Nanobody variants against a helical face of a HEPN domain-containing protein

The site on this HEPN domain-containing protein posed a problem of mixed chemistry. Its helices displayed glutamates, histidines and glutamines among tyrosines and aliphatic side chains, so a binder had to cover nonpolar surface while finding partners for the polar groups it took out of water. All structures and binding outcomes here came from computation, and none was measured.

Target sequence: MSPALQKLLEERKIMRIRRDPALVAKEVAAAKADLKDAKESLALKKSKWATIQGYYAMFHSARALLHEKGFREKSHHALLVAVRELYASEIERSLMQEFEHGMYLRQEADYGLKFSERGAQDVIETAEKMLERTKAVLKLK

Starting nanobody: QLQLVESGGGLVQAGGSMRLSCAASRNVEDDIVGWHRQAPGKQRELVAKILVYSEFYADSVKGRFTISRDNTKNTVYLQMNSLKVEDTAVYYCAAKNFDDKPNYWGQGTQVTVSS

Folding the sequences together gives this model.
């Protein structure tokens, strides 16, 4: 177990849970739904909502991966770190940095009133990559 | 509740170096921590920010400034090298959370670069 993952457990920022395929499937379905909604919002020039929805598509993809390993997160930071540590051989470091950037862009859209069409496009592109990688890791169609 | 205290500002000659510190009252490793600056008569601007895996810099400081953190001391640093007169400003530390917490700001520290 990596030092970073052990620290998250000791600080109770993640918790062990019994693996439940139904929870994994629910998170993947939520990721697909949020990605679809994000693309529709972007097409309507609603860049704020597209950013938020695209981020949550990433979030649900990451949570599916975490649930597959028998863990539950307590925060967005814990989710990011845990998935990166648990899937270092399956998911590129650069994609996890894109996920981190998506977290930032969502924060700026929600609370900073800072968003753009380009930022929304970037978030949606990352969400697509994350969903495809998640489906590949979980061996889903 | 989060308190942020900046230190390390002062007067420095152009071409010189200075390190600012932002001491937080609690662990901020889950937060986005950044440095902003405001020169007289100008809008406050982002200088640098540090996340878990990423660091971002304004173009005007890229290659000259480095943001870093020491989570054992709950402190974020801004190392400023090759200082220019246009770097003169009040520098503010700010923290915000991915999880819907309010933004927190420090009181600011003056940096003055003389020719």
């Amino acid at each position: 177990m990596s030092p970073a993952l052990q620290k998250l457990l000791e600080e109770r920022k993640i918790m062990r849970i019994r693996r439940d395929p139904a929870l994994v499937a629910k998170e993947v379905a939520a990721a697909k739904a949020d990605l679809k909604d994000a693309k529709e919002s972007l097409a309507l020039k609603k860049s704020k909502w597209a950013t938020i929805q695209g981020y949550y598509a990433m979030f649900h993809s990451a949570r599916a991966l975490l649930h597959e390993k028998g863990f539950r997160e307590k925060s967005h930071h814990a989710l990011l770190v845990a998935v990166r540590e648990l899937y270092a051989s399956e998911i590129e470091r650069s994609l996890m940095q894109e996920f981190e950037h998506g977290m930032y862009l969502r924060q700026e859209a929600d609370y900073g009133l800072k968003f753009s069409e380009r930022g929304a496009q970037d978030v949606i592109e990352t969400a697509e990559k994350m969903l495809e990688r998640t489906k590949a890791v979980l061996k889903l169609k | 509740q989060l308190q942020l205290v900046e230190s390390g500002g002062g007067l420095v000659q152009a071409g010189g170096s200075m390190r600012l510190s932002c001491a937080a009252s609690r662990n901020v490793e889950d937060d986005i921590v950044g440095w902003h600056r405001q020169a007289p008569g100008k809008q406050r601007e982002l200088v640098a920010k540090i996340l878990v895996y990423s660091e971002f810099y304004a173009d005007s400081v890229k290659g000259r400034f480095t943001i870093s953190r020491d989570n054992t001391k709950n402190t974020v640093y801004l190392q400023m090298n090759s200082l220019k007169v246009e770097d003169t400003a009040v520098y503010y530390c700010a923290a915000k959370n991915f999880d819907d917490k309010p933004n927190y700001w420090g009181q600011g520290t003056q940096v003055t670069v003389s020719s």

Residues were numbered sequentially along each chain, without an antibody numbering scheme. In the starting model, CDR1 formed salt bridges with target K7 and K13, CDR2 gathered around target E100, and CDR3 reached target H76, Q107 and E108. Each variant was compared with the parent sequence, meaning the best design up to that point.

1. L51N, N97S and F98K together gave a far poorer predicted binder. In the parent sequence, L51 lay against target E100, the N97 backbone hydrogen-bonded to target Q107, and F98 covered target M103. The variant could not be placed reliably. Losing hydrophobic side chains from both CDR2 and CDR3 was a plausible cause, though no replacement was isolated.

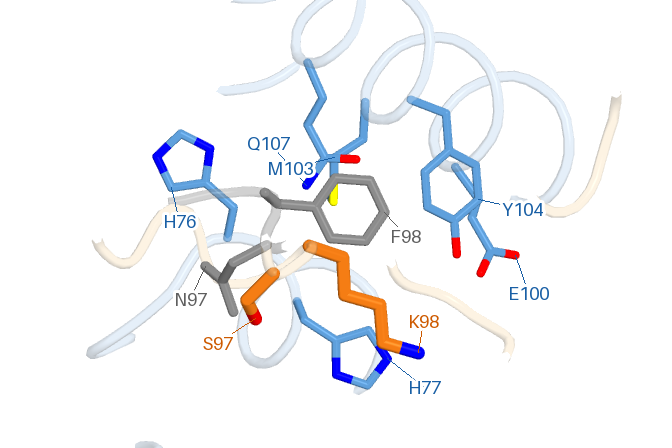
F98K and N97S near target M103 and Q107, with old side chains gray, new ones orange and target residues blue. Dashes in these pictures mark polar contacts in a single prediction; the text counts only contacts that most of the models share.

2. With F56I and K96R, predicted binding was improved. Binder position 56, in CDR2, traded contact with target H101 for packing on Y104. In CDR3, K96 had formed a salt bridge with target E108, whereas arginine only grazed target Q107, E108 and Y111. These contacts did not readily explain the gain. Both replacements entered the parent sequence.

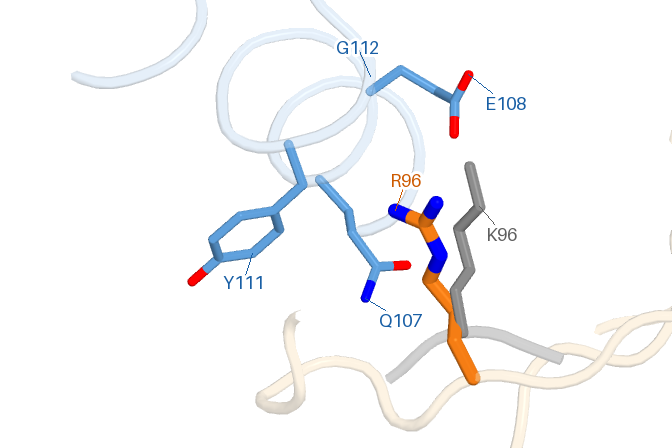
K96R beside target Q107, E108 and Y111.

3. L51F, R96L and D99P greatly reduced predicted binding. Binder L51 had rested on target E100, R96 near target E108, and D99 on target H76, but the variant yielded no dependable complex. Removing the charges or restricting the CDR3 backbone with proline could each have contributed.

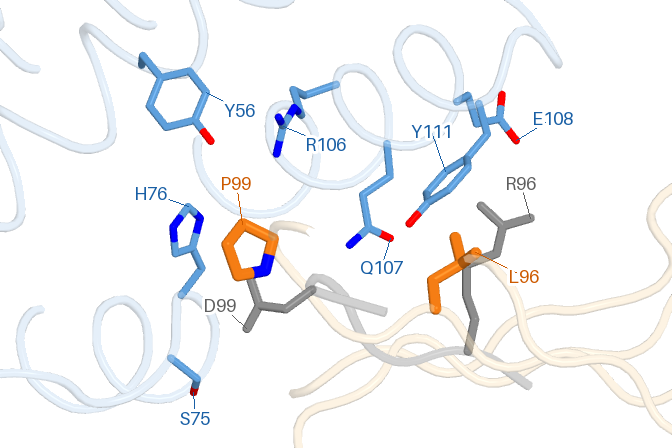
D99P and R96L with target S75, H76, Q107 and E108.

4. The variant carrying L51R and S54K was a much poorer predicted binder. Both original residues touched target E100, with S54 hydrogen-bonding through its backbone and side chain. Positive charges might seem suited to a glutamate, yet no convincing binding mode emerged, perhaps because the long side chains did not fit so close to the helix.

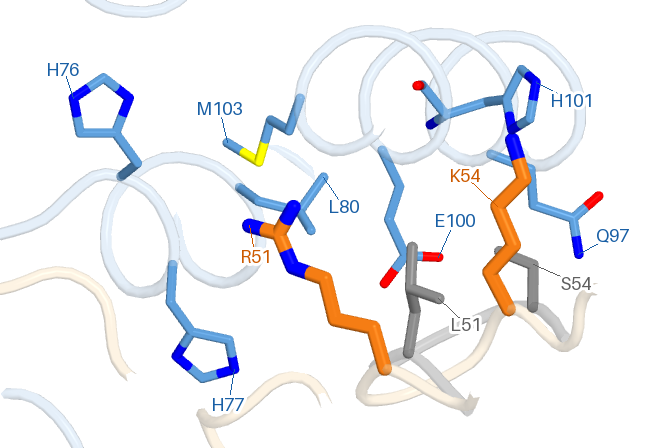
L51R and S54K, laid onto the earlier pose, near target Q97, E100 and H101.

5. V52T alone improved predicted binding. Threonine kept valine's backbone hydrogen bond to target E100 and added a hydrogen bond to target H77, while binder F98 gained packing on that same glutamate. The benefit probably came from supplying a hydroxyl with little change in shape. T52 was carried forward.

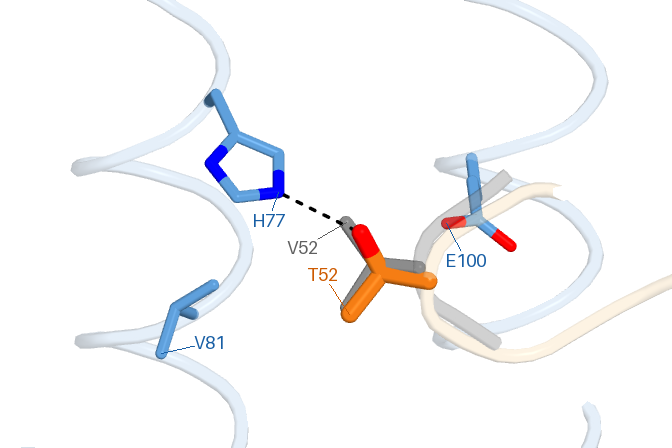
V52T among target H77, V81 and E100.

6. Predicted binding was reduced by E29D and T52V. The shorter aspartate still formed the salt bridge with target K7, but valine gave up the hydrogen bond to target H77. This agreed with a useful hydroxyl at binder position 52, although a cost from E29D could not be excluded.

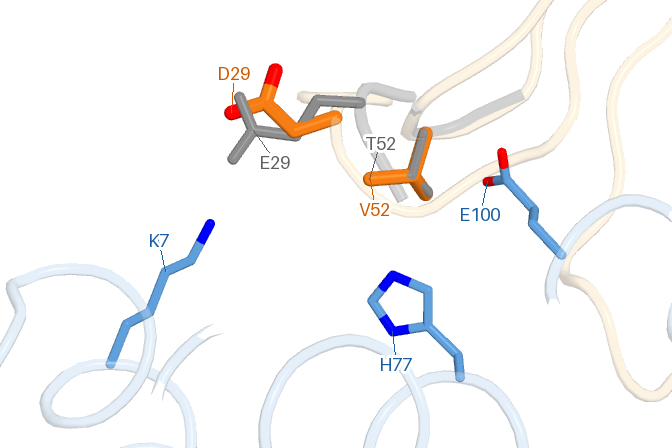
T52V and E29D with target K7, H77 and E100.

7. E29W and I56L left predicted binding essentially unchanged. Tryptophan exchanged the salt bridge with target K7 for packing against target K7, H77 and V81, and leucine covered target H101 and Y104 as isoleucine had. The new packing may have offset the lost charge pair. The parent sequence was retained.

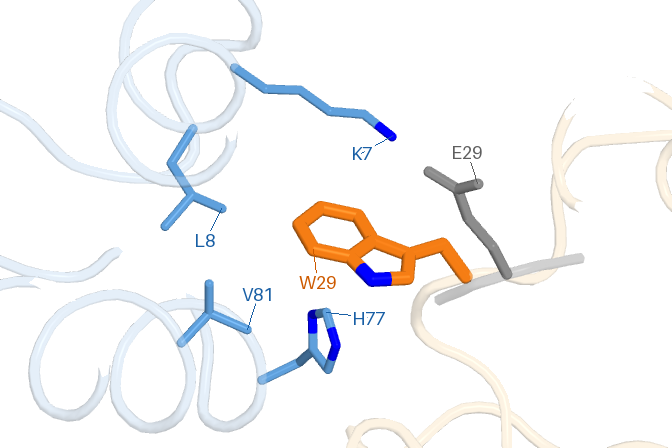
E29W beside target K7, H77 and V81.

8. Combining K49V, L51N and Y53N produced a far poorer predicted binder. Binder K49 had leaned on target Y104, L51 on target E100, and Y53 on a patch including target L80 and R84. No reliable complex was obtained, possibly because the smaller side chains stripped CDR2 of too much packing surface.

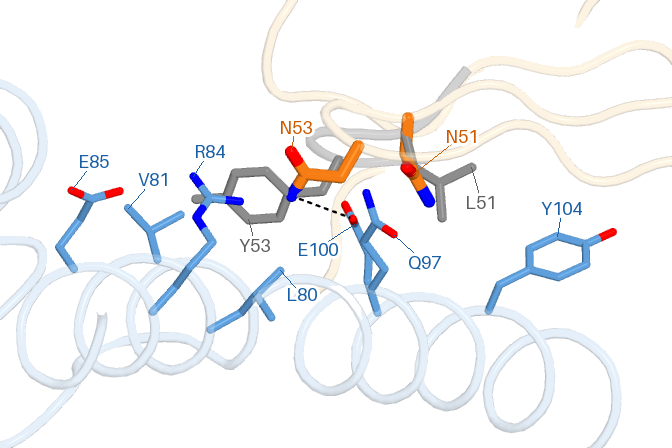
Y53N and L51N near target L80, R84, E100 and Y104.

9. F98Q with N103E made a better predicted binder. Glutamine kept phenylalanine's contact with target H77 and its backbone bond to target Q107, lost packing on target M103, and now hydrogen-bonded to target E100. An amide may have suited that carboxylate better than a ring did. Binder D99 also gained a bond to the target H77 backbone, while R96 lost a salt bridge it had meanwhile formed with target E108. Binder residue 103 made no persistent contact in either form, but its contribution was not separated. Both replacements were kept.

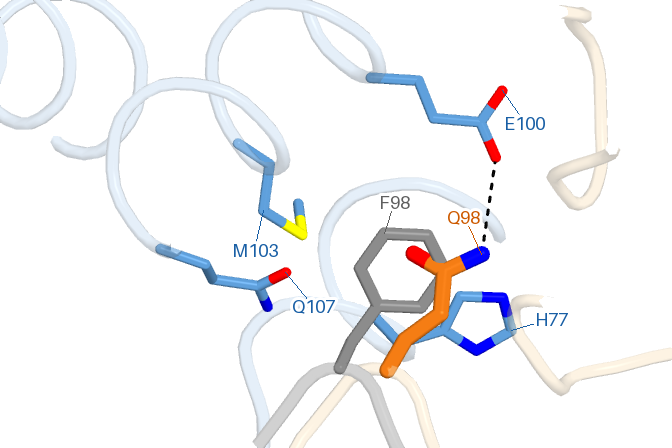
F98Q among target H77, E100, M103 and Q107.

10. Y53F and K101G reduced predicted binding. Phenylalanine reproduced tyrosine's contacts, including those with target L80, V81 and R84, whereas glycine lost lysine's packing on target Y111. New contacts from binder D99 and D100 evidently did not compensate. The missing lysine was the more visible loss, but the tyrosine hydroxyl may also have mattered.

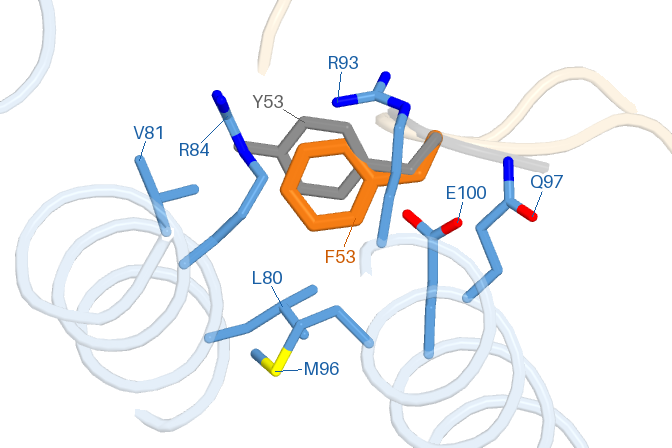
Y53F beside target L80, V81, R84 and R93.

11. I56H, Q98W and K101V gave a poorer predicted binder. Histidine held target H101 but let go of Y104, and valine preserved contact with target Y111. Tryptophan spread across target H77, E100, M103 and Y104 without glutamine's hydrogen bond to E100, and binder D99 lost its bond to the target H77 backbone. Broader packing apparently did not repay these losses.

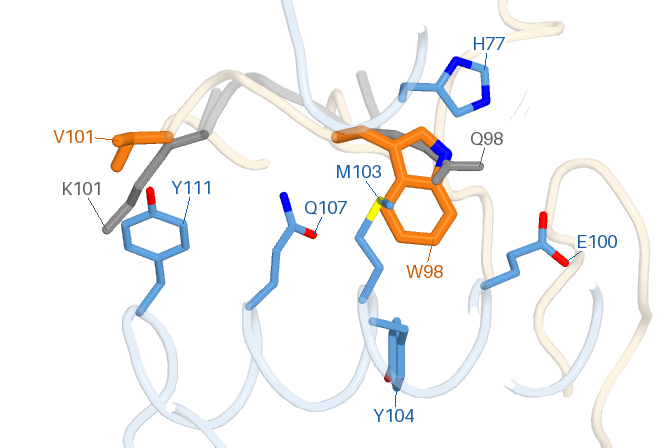
Q98W and K101V with target H77, E100, M103 and Y111.

12. After S54V, predicted binding was about the same. Valine lost serine's side-chain hydrogen bond to target E100 but kept the backbone one and packed against target Q97 and E100. Binder T52 picked up a bond to that glutamate, and R96 regained its salt bridge with target E108. The serine hydroxyl thus seemed dispensable, though the replacement was not adopted here.

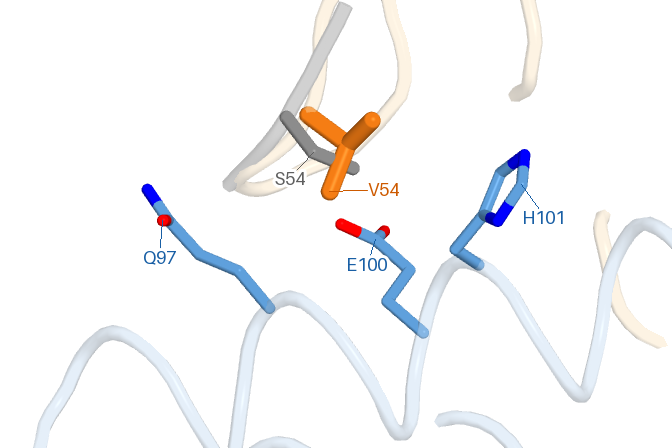
S54V next to target Q97, E100 and H101.

13. With I32L, L51F and S54M, predicted binding was reduced. Leucine made firmer contact with target Y104, and phenylalanine lay on target E100 and Y104 as L51 had. Methionine lost both of serine's hydrogen bonds to target E100 and settled on target H101, which binder I56 no longer contacted. The added bulk may have disturbed the seating of CDR2.

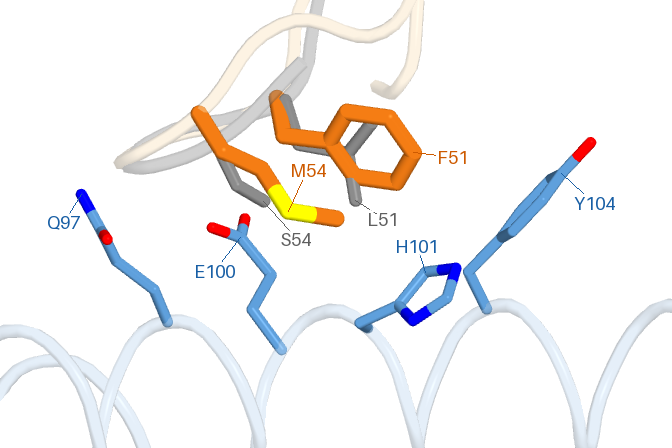
S54M and L51F near target E100, H101 and Y104.

14. I32F, L51G and S54V yielded a far better predicted binder. In CDR1, I32 had only brushed target Y104 and Q107, whereas phenylalanine packed against target E100, M103, Y104 and Q107. Glycine withdrew from much of that surface, and valine kept the backbone bond to target E100. Binder R96 again paired with target E108. Since S54V alone had been neutral, a likely reading was that glycine made room for the new ring, although neither was tested separately. All three replacements passed into the parent sequence.

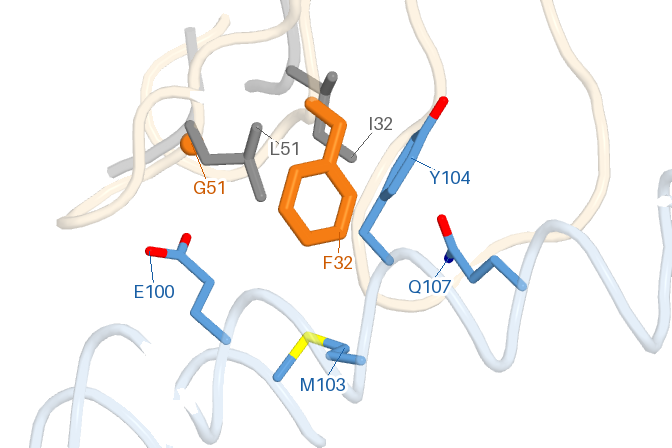
I32F and L51G with target E100, M103, Y104 and Q107.

15. G51N and I56V sharply reduced predicted binding. Glycine had scarcely reached target E100, and isoleucine had covered target H101 and Y104. With no trustworthy model of the new complex, the cause remained uncertain: asparagine may have crowded binder F32, and valine may have been too short for its patch.

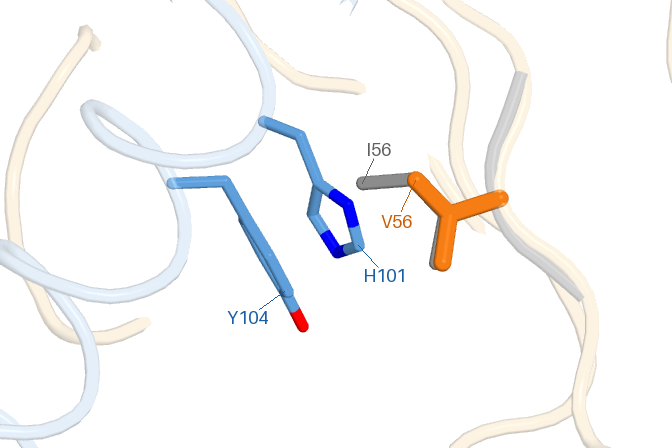
I56V, laid onto the earlier pose, beside target H101 and Y104.

16. R96Y by itself made a much poorer predicted binder. Arginine had packed against target Q107 and Y111 and formed a salt bridge with E108, and tyrosine retained only the Q107 contact. The nanobody shifted, gaining some CDR1 contacts while losing the Y53 backbone bond to target Q97. A flexible, positive side chain appeared important for holding the original orientation.

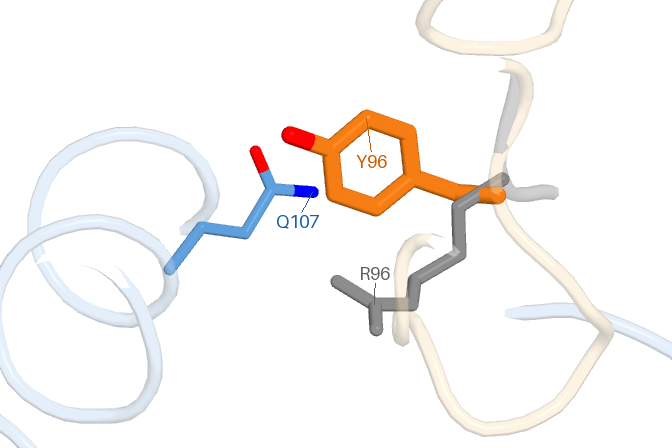
R96Y near target Q107, with the old binder laid onto the new pose.

17. Predicted binding was greatly reduced by G51Y and Y53F. The new tyrosine lay on target E100, while binder F32 lost contact there and Q98 lost its hydrogen bonds to target H77 and E100. F53 lacked the earlier contact with target R93 and the backbone bond to target Q97. This suggested that a ring at binder position 51 displaced its neighbours, with Y53F possibly adding to the cost.

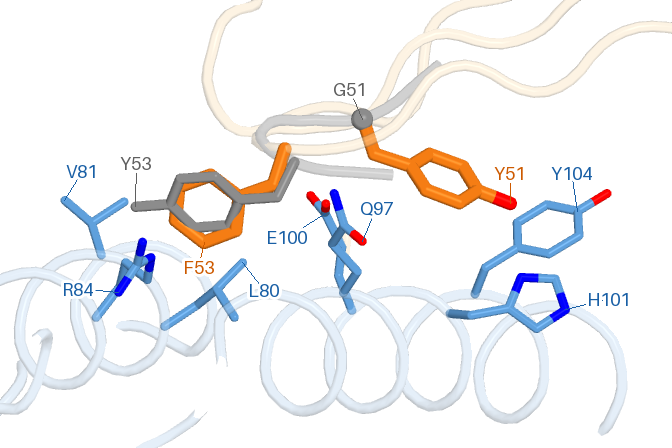
Y53F and G51Y among target L80, R84, Q97 and E100.

18. V54P and D100T resulted in a far poorer predicted binder. The V54 backbone had hydrogen-bonded to target E100, while binder D100 only skimmed target Q107 and Y111. The variant found no well-defined placement. Proline has no backbone NH to donate, which made it the likelier cause, though the replacements were not separated.

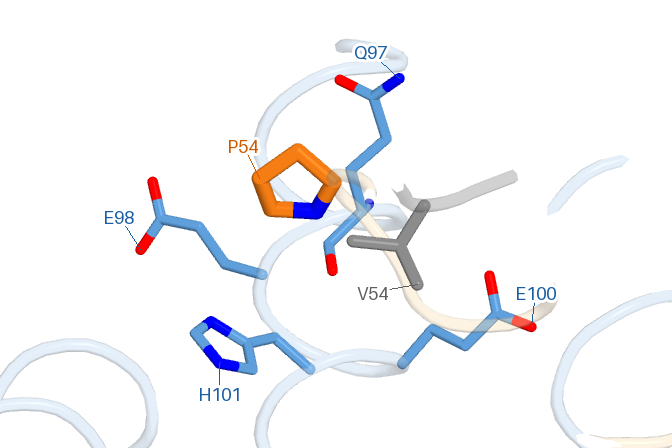
V54P, laid onto the earlier pose, near target Q97, E100 and H101.

The best design overall was variant 14, a far better predicted binder than the start, with a confidently modelled interface. It carried I32F, L51G, V52T, S54V, F56I, K96R, F98Q and N103E.

Final nanobody: QLQLVESGGGLVQAGGSMRLSCAASRNVEDDFVGWHRQAPGKQRELVAKIGTYVEIYADSVKGRFTISRDNTKNTVYLQMNSLKVEDTAVYYCAARNQDDKPEYWGQGTQVTVSS

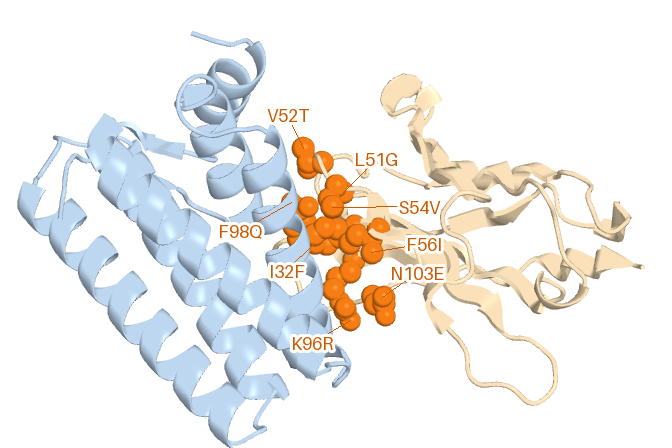
The final complex, with the target pale blue, the binder pale orange and side chains that differ from the start as orange spheres.

The predictions favored a binder that offered target E100 hydrogen bonds and covered the helical surface around it. Those bonds came from the backbone of binder positions 52 to 54 and from glutamine at 98, with threonine at 52 also meeting target H77. Cover came from phenylalanine at binder position 32 paired with glycine at 51, an aliphatic residue at 56 over target H101 and Y104, and tyrosine at 53 against target L80 and R84. Around this centre, binder R96 paired with target E108, binder E29 and D30 with target K7 and K13, and binder D99 and K101 contacted target H76 and Y111 respectively.

The predictions disfavored exchanging the binder's arginine at 96 for tyrosine, and preferred threonine to valine at 52. Combined replacements also argued, less directly, against long side chains or proline at 54, where serine and valine both served, against replacing the tyrosine at 53, and against refilling position 51 once phenylalanine occupied 32.